# An antibody Fv against a bacterial glutamate decarboxylase

A glutamate projecting from a helix was the landmark of this site: four side chains of the starting antibody converged on it, two of them arginines. Around it lay further acidic residues, a glycine–leucine–leucine loop and the amino terminus of the chain. The target was glutamate decarboxylase from a Bacillota bacterium, and the sequence used may represent a single domain.

Target sequence: MWKVIYIAPSIHVAKRLKELLTAEGLLVTERALGGGETVSHGPIELLVPKSEAAEAHEILNRMLCSQAMGVRPRG

Starting Fv: VH: QVQLQQSGPELVKPGASVKISCKASGYNVNKYAMNWVKQRPGQGLEWIGRIRFRSGVMNYSEKFKGKATLTADKSSSTAYMHLSSLTSVDSAVYFCARFARSYPDDNDDDYWGQGTSVTVSS VL: DILLTQSPAILSVSPGERVSLSCRASQSIEKDLHWYQQRTNGSPRPLIKYASTLESGIPSRFSGSGSGTDFTLNINSVESEDIADYFCQQNFDSPLTFGAGTKLELK

The predicted pose of the binder on its target:
């Protein structure tokens, strides 16, 4: 069972967050929100297995809090 | 070769605390969670929780919140479980384990430590 | 919590017999069901991951099948070294849970 844990505003943000979550050992997949075409410029859903969703949320929450302090890791 | 080496047996009085260690070798600990499992004689196996070395993020079974505290030291590749306020129901063998993730990797198998016996004597 | 029910609790067999051990989940867990062997005073030994995938180094007499709620571990021809407890575990949802086990004995 895959759960949506984040909706990234772009493919570049999605890839950055996927890399960070994968470095923690989480299984991560991406799904385009606005259609079936993989190259759409719309939002991208990030999904993880249900049993790991709470940990994924906590990892993302810690990173987003760090970004809120004015230092952004994304390019 | 993946190995999980646990600390030795503990014999303690009721009300005491113990800290069990699990030293991992043969893989990148940052890429897996370390799980902890309790086994009482005749009671089967219970998942206590897991911790991720890289972030320190934990997930506890509700039953063990307040009883178990998980920590990890990535510099020594060692996970720890602290058990507090011990009573007779805490007498058990405690295992650390690295569970397989979904592949794609060739060697994504389960590995378990040898177990640490904790005996709480009255 | 997802309950895993194993049956039978104890199974007595002759060497060379084929055996089947059952694990039933209280809700669908897809294929996220794993099998372990545990000898007296030993640590769990992984046998089968994801319902049917043999762990490295496990003899081919072991096999697993099932999906959803009903799962089976098979031992094609039981050997004396197979005397152990066998249990299933799900990793579909937190908390992770285990079956109570089946004790395999030789007659």
């Amino acid at each position: 069972m895959w759960k949506v844990i984040y909706i990234a505003p772009s493919i570049h943000v999605a890839k950055r967050l996927k890399e960070l979550l994968t470095a923690e050992g989480l299984l991560v997949t991406e799904r385009a929100l606005g259609g079936g075409e993989t190259v759409s410029h719309g939002p991208i859903e990030l999904l993880v297995p249900k049993s790991e969703a709470a940990e994924a949320h906590e990892i993302l929450n810690r990173m987003l809090c760090s970004q809120a302090m004015g230092v952004r890791p994304r390019g | 070769q993946v190995q999980l080496q646990q600390s030795g047996p503990e014999l303690v009085k009721p009300g005491a605390s113990v800290k069990i260690s699990c030293k991992a070798s043969g893989y990148n600990v940052n890429k897996y969670a370390m799980n902890w499992v309790k086994q009482r004689p005749g009671q089967g196996l219970e998942w206590i929780g897991r911790i991720r070395f890289r972030s320190g993020v934990m997930n506890y079974s509700e039953k063990f919140k307040g009883k178990a505290t998980l920590t990890a030291d990535k510099s020594s590749s060692t996970a720890y479980m602290h058990l507090s306020s011990l009573t007779s129901v805490d007498s058990a063998v405690y295992f650390c384990a690295r569970f397989a993730r979904s592949y794609p990797d060739d060697n994504d198998d389960d590995y378990w430590g040898q177990g640490t016996s904790v005996t709480v004597s009255s | 919590d997802i309950l895993l029910t194993q049956s039978p609790a104890i199974l007595s067999v002759s060497p060379g017999e084929r055996v089947s051990l059952s694990c039933r989940a209280s809700q669908s867990i897809e294929k996220d069901l794993h099998w372990y062997q545990q000898r007296t005073n030993g640590s769990p030994r992984p046998l089968i991951k994801y319902a049917s995938t043999l762990e490295s180094g496990i003899p081919s007499r072991f096999s697993g099948s099932g999906s959803g709620t009903d799962f089976t571990l098979n031992i094609n021809s039981v050997e004396s070294e197979d005397i152990a407890d066998y249990f299933c575990q799900q990793n579909f949802d937190s908390p992770l849970t285990f079956g109570a086990g089946t004790k395999l004995e030789l007659k």

All structures and outcomes were computed rather than measured, with each change in binding judged by how a predictive model scored the interface. Residues are numbered sequentially along each chain, not by an antibody scheme, and binder residues are labelled VH or VL. Each design was built on the best one so far, called the current lead.

## 1. VH S55→P and VL E30→Q/N91→R/F92→Y

Four swaps were made together. In CDR-H2, VH S55 had hydrogen-bonded to target E24 and R62. VL E30 had bonded to the backbone of target M1, VL N91 and F92 had made backbone hydrogen bonds to target S51, and the phenylalanine ring had rested on M1.

The design came out far behind the starting Fv in the prediction. No reliable binding arrangement emerged, so its contacts could not be read and no single swap could be blamed.

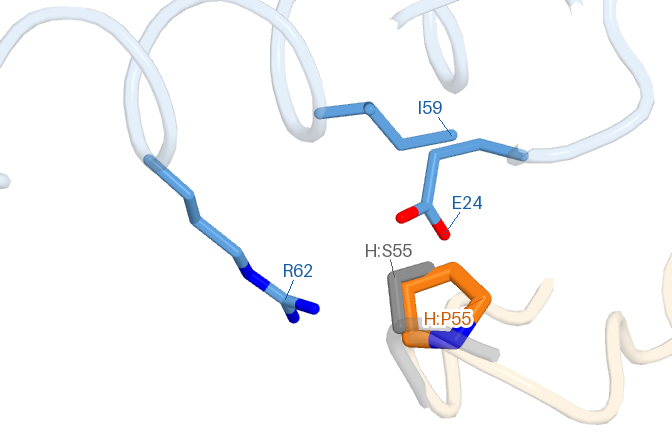
VH S55→P is shown with the old side chain in gray, the new one in orange, and target E24, I59 and R62 in blue. These views use one predicted model apiece and draw its polar contacts as dashes; only those that persist from model to model count as bonds in the text.

## 2. VH R52→Y

Tyrosine replaced a CDR-H2 arginine that had formed salt bridges with target E52 and E55, touched L26 and bonded to the backbone of E24. The modelled interface improved, and this design became the current lead.

The tyrosine lay against target G25, L26, E55 and I59 and hydrogen-bonded to E52. A few neighbouring contacts disappeared, but VH N30 gained a backbone bond with target G25, and VH R101 reached target L27. The spot probably suited tyrosine because its ring could cover nonpolar surface between loop and helix while its hydroxyl still served a carboxylate.

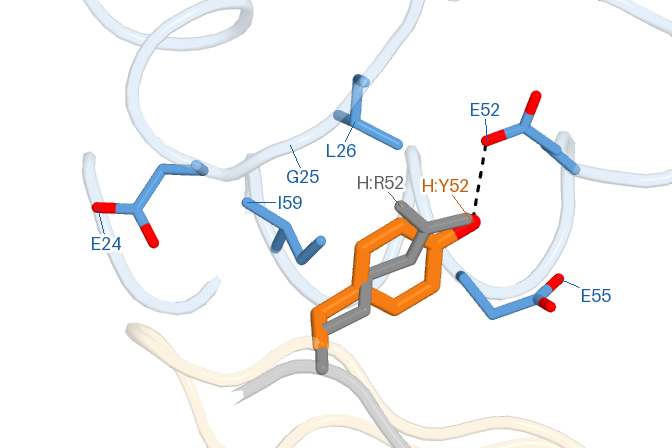
VH R52→Y is shown among target E24, G25, L26, E52, E55 and I59.

## 3. VL F92→K

In CDR-L3, lysine replaced the phenylalanine that rested on target M1 and shared a backbone hydrogen bond with S51. The swap was predicted to be harmful and was dropped.

Both contacts survived, but the new positive charge sat close to target K50. Repulsion between the two lysines was the likely cost.

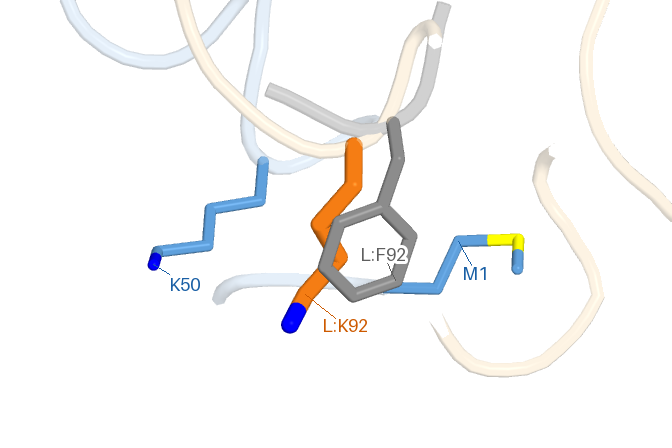
VL F92→K appears beside target M1 and K50.

## 4. VH R54→F

VH R54 of CDR-H2, which lay against target E24 and formed a salt bridge with it, became phenylalanine. By the score, the result was far inferior to the current lead.

The ring still touched target E24 but could not pair with its charge. This suggested that packing alone was insufficient here and that this end of the target helix needed a polar, preferably positive, partner.

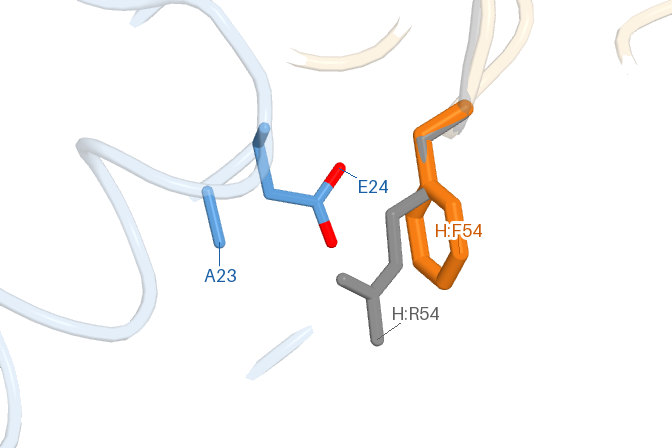
VH R54→F is drawn with target A23 and E24.

## 5. VH V57→M

Methionine took the place of a CDR-H2 valine nestled against target E55, E58, I59 and R62, along one face of a helix. The design came out behind in the prediction, so valine stayed.

Methionine kept three of those contacts but missed target R62. VH Y52 also lost its contact with target I59, although some new packing appeared elsewhere. The longer, more flexible side chain may have fitted the helix less neatly and disturbed the tyrosine.

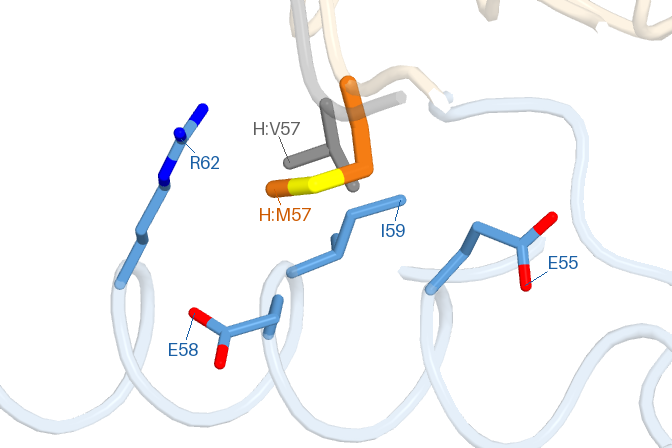
VH V57→M is shown against target E55, E58, I59 and R62.

## 6. VH R50→K/R54→G/M58→I and VL F92→L

Before these swaps, VH R50 had bonded to the backbone of target S51 and paired with E55, while VH R54 had paired with target E24. VH M58 had only grazed target E55, and VL F92 had engaged target M1 and S51. The modelled interface deteriorated sharply, and none of the swaps was kept.

Lysine preserved the salt bridge but not the bond to target S51, and glycine left target E24 almost unattended. Isoleucine made no lasting contact, whereas leucine reproduced those of phenylalanine. VH Y52 also lost its hold on target E52 and I59. Erosion of the CDR-H2 polar network was a plausible cause, though the individual effects could not be separated.

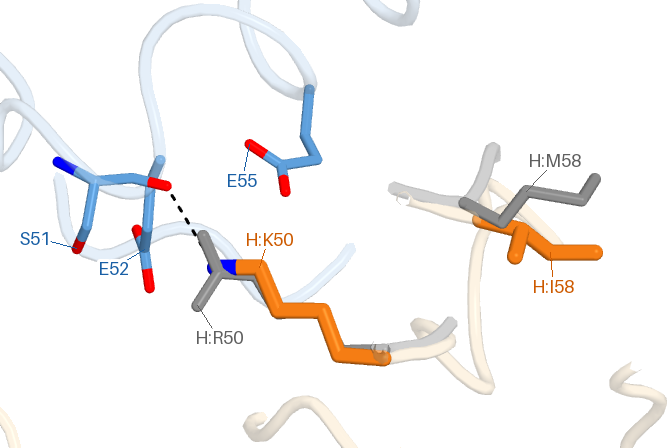
VH R50→K/M58→I is shown with target S51, E52 and E55.

## 7. VH S55→E

Glutamate replaced VH S55, whose backbone was hydrogen-bonded to target R62 in the current lead. The prediction placed this design far behind.

The backbone bond remained and a salt bridge to target R62 appeared, but the carboxylate also approached target E24. That repulsion apparently outweighed the new ion pair. An added charge interacts with all its neighbours, whatever their sign.

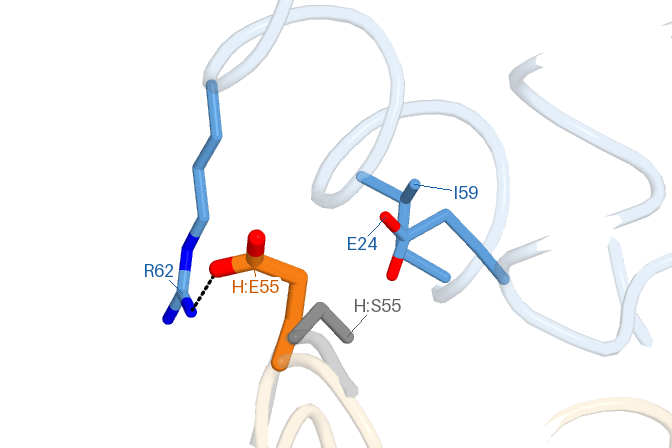
VH S55→E appears with target E24, I59 and R62.

## 8. VL F92→Y

This swap added a hydroxyl to VL F92, the residue touching target M1 and the backbone of S51. It was predicted to be harmless but brought no gain, and phenylalanine was retained.

Tyrosine made the same two contacts, and its hydroxyl seemed to find no useful partner. This swap alone was therefore unlikely to explain the result of design 1.

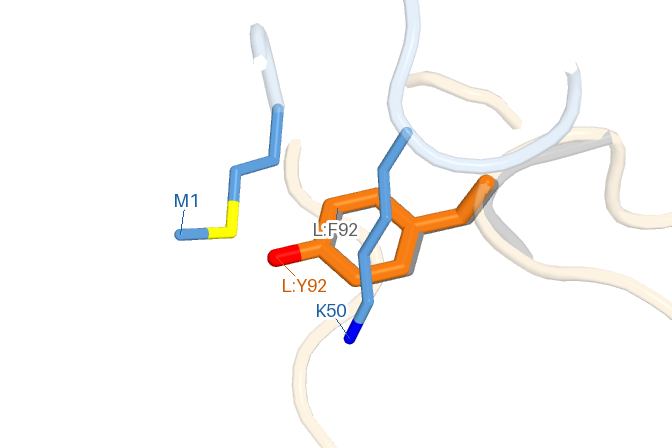
VL F92→Y is drawn next to target M1 and K50.

## 9. VH N30→Y/R54→M/R101→Y and VL D93→N

These swaps spanned four loops. VH N30 and R101 had bonded to the backbone of target G25, with the arginine also touching L27. VH R54 and VL D93 had formed salt bridges with target E24 and K50, respectively.

The combination was far inferior by the score and was discarded. The Fv could not be placed on the target with confidence. Removing the charges of two salt bridges may have contributed, but there were no dependable contacts to confirm it.

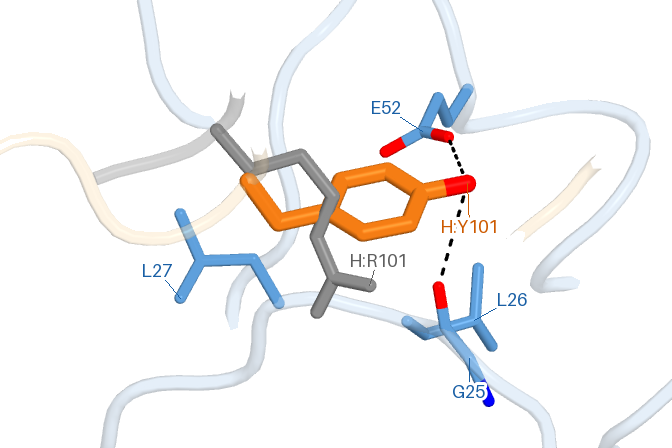
VH R101→Y is shown with target G25, L26, L27 and E52.

## 10. VH K31→Y

In CDR-H1, a lysine that only brushed target T22 and G25 became tyrosine. The swap was predicted to be helpful and joined VH Y52 in the current lead.

The tyrosine settled against target T22 and A23 near the end of a helix. A broad, rigid ring probably covered these small residues better than a mobile lysine had.

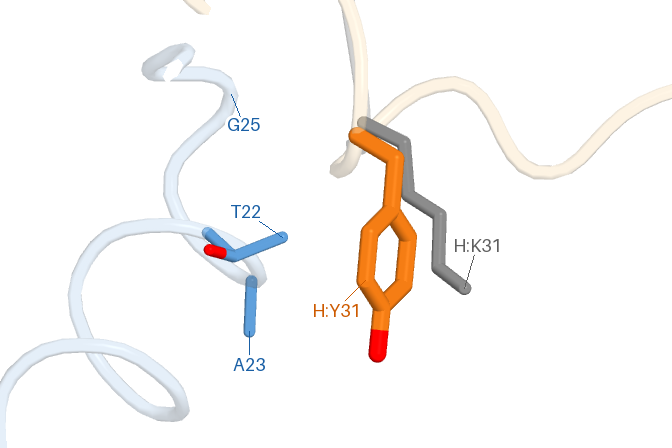
VH K31→Y appears beside target T22, A23 and G25.

## 11. VH Y103→E

Glutamate replaced a CDR-H3 tyrosine that had no persistent contact with the target. The design finished about level in the prediction and was not adopted.

The glutamate merely skimmed target W2, consistent with a peripheral position where neither side chain contributed much.

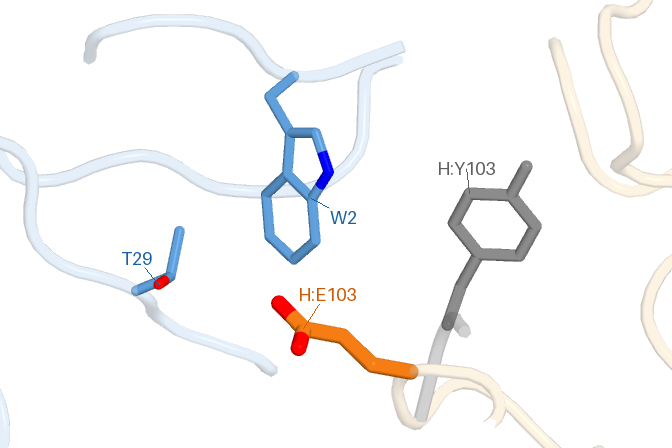
VH Y103→E is drawn with target W2 and T29.

## 12. VL L96→F

VL L96 of CDR-L3, in marginal contact with target S51, was enlarged to phenylalanine. The score was essentially unchanged, and leucine stayed.

The ring pressed against target S51, and VH R50 gained packing with target E52. The contacts did not explain why this closer fit brought no predicted benefit.

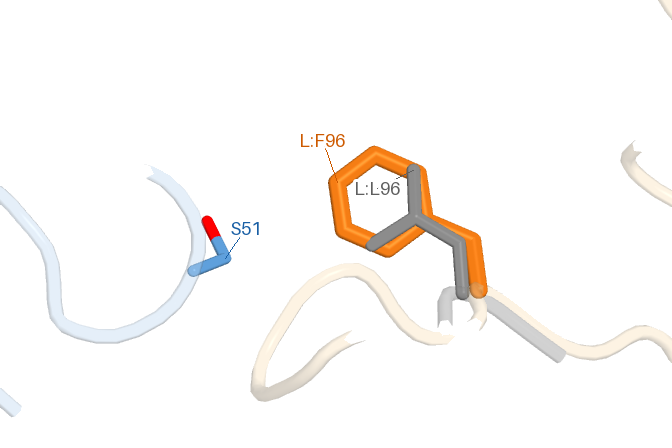
VL L96→F is shown beside target S51.

## 13. VH Y52→R/R101→W/Y103→F and VL L96→P

In the current lead, VH Y52 covered target G25, L26, E55 and I59 and bonded to E52, while VH R101 now bonded to the backbone of target L26. VH Y103 had no stable partner, and VL L96 scarcely reached target S51. With all four swapped, the modelled interface deteriorated greatly.

Arginine recovered its salt bridges with target E52 and E55 but covered fewer residues. Tryptophan traded the backbone bond for packing on target E52, phenylalanine met target W2, and proline made no lasting contact. VH Y31, VH V57 and VL E30 each lost a contact. Design 2 suggested that removing VH Y52 accounted for some of the decline, but its share was uncertain.

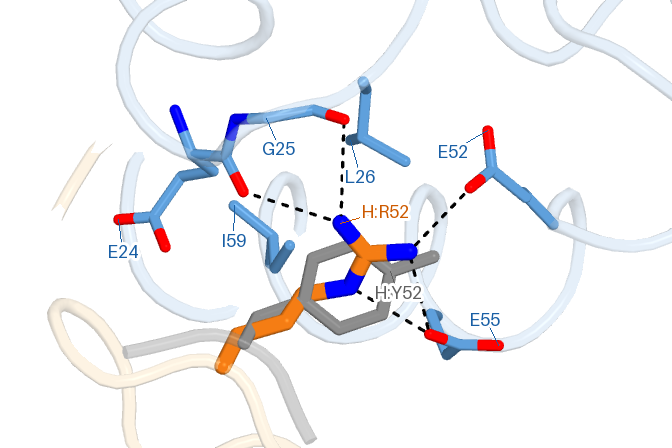
VH Y52→R is shown among target E24, G25, L26, E52, E55 and I59.

## 14. VH N30→T/D110→T and VL N91→S/F92→T

Four positions received small hydroxyl-bearing side chains. VH N30 had shared a backbone bond with target G25, while VH D110 had made no regular contact. VL N91 had bonded to target S51 through both backbone and side chain, and VL F92 had engaged target M1 and S51. The design came out ahead in the prediction, and all four swaps entered the current lead.

VH T30 kept its bond and added one to the backbone of target A23, while VH T110 remained uninvolved. VL S91 and T92 preserved the backbone bonds to target S51, and the threonine still touched M1. Elsewhere, VH R54 and VL D32 gained bonds to the backbones of target A23 and M1, respectively, and VH R50 met target E52. Fuller hydrogen bonding to the target's main chain may explain the gain, though no one swap could be credited.

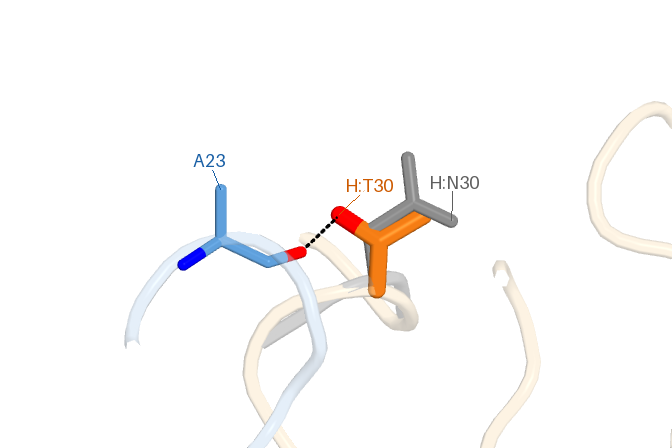
VH N30→T appears with target A23.

## 15. VH Y52→R

Arginine was restored, this time alone, in place of the tyrosine that spanned target G25, L26, E55 and I59 and bonded to E52. The design was inferior to the current lead by the score.

Both salt bridges returned, along with bonds to the backbone of target E24 and G25. However, this position no longer packed against target G25, E55 or I59, and VH T30 and R101 each lost a hydrogen bond. As in design 2, the fit of the ring seemed to matter more than complementary charge.

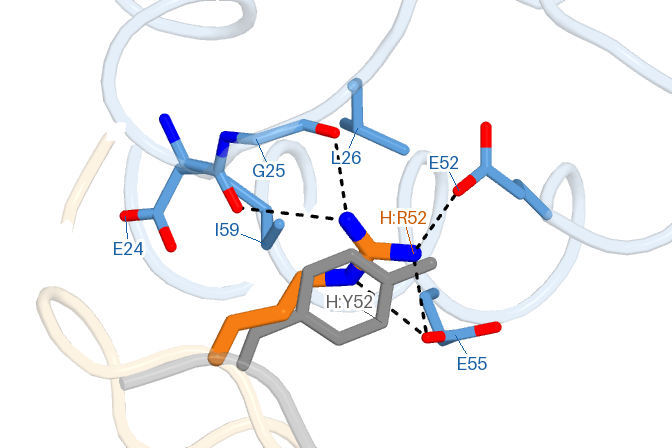
VH Y52→R is drawn with target E24, G25, L26, E52, E55 and I59.

## 16. VH V57→N

Asparagine, similar in size but polar, replaced the valine lying against target E55, E58, I59 and R62. The swap was predicted to be harmful and was not kept.

It hydrogen-bonded to target E58 and R62 but packed only against I59. Some contacts formed elsewhere, while VH R101 lost its bond to target G25. Surface hydrogen bonds compete with water, and these probably failed to repay the lost nonpolar contact.

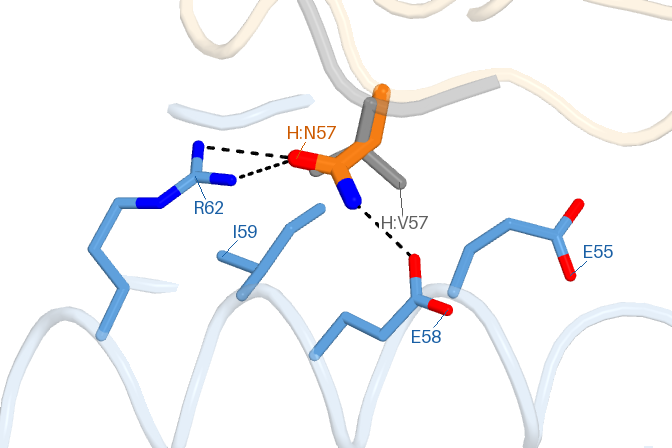
VH V57→N is shown against target E55, E58, I59 and R62.

## What the predictions favored

Design 14 was the best overall and far superior to the starting Fv by the score. It carried VH N30→T/K31→Y/R52→Y/D110→T and VL N91→S/F92→T. Its interface was modelled with confidence, although actual binding remained untested.

Final Fv: VH: QVQLQQSGPELVKPGASVKISCKASGYNVTYYAMNWVKQRPGQGLEWIGRIYFRSGVMNYSEKFKGKATLTADKSSSTAYMHLSSLTSVDSAVYFCARFARSYPDDNDDTYWGQGTSVTVSS VL: DILLTQSPAILSVSPGERVSLSCRASQSIEKDLHWYQQRTNGSPRPLIKYASTLESGIPSRFSGSGSGTDFTLNINSVESEDIADYFCQQSTDSPLTFGAGTKLELK

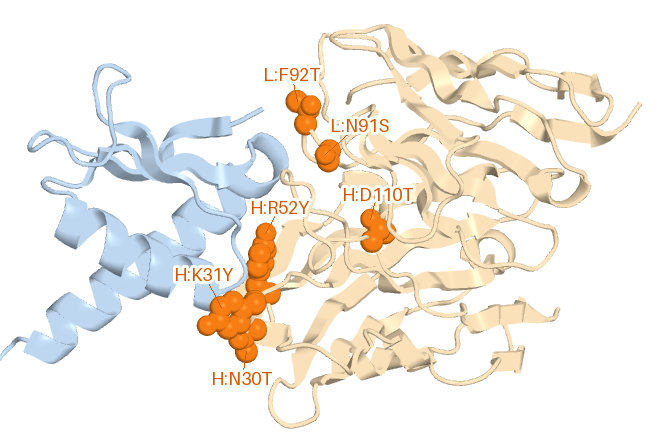
The final complex is shown with the target in pale blue, the binder in pale orange, and side chains that differ from the start as orange spheres.

CDR-H2 carried the core of the modelled interface. The predictions favored tyrosine at VH 52, bridging the target's loop and helix, and compact, nonpolar valine at VH 57. VH R50 and N59 supplied polar partners for target E55. Arginine was favored at VH 54, although in the final model it packed against target E24 and bonded to the backbone of A23 without the earlier salt bridge.

Around this core, the predictions favored tyrosine at VH 31 over target T22 and A23. Small hydroxyl-bearing residues at VH 30, VL 91 and VL 92 were supported only as part of a group. VH R101 held the target loop, VL E30 and D32 held target M1, and VL D93 paired with target K50. The single swaps at VH 103 and VL 96 made little difference.

The predictions argued against a negative charge at VH 55 near target E24, a positive charge at VL 92 near target K50, a nonpolar ring at VH 54, and a longer or polar side chain at VH 57. Acidic as the site was, they also preferred a well-fitted tyrosine at VH 52 to an arginine with its salt bridges.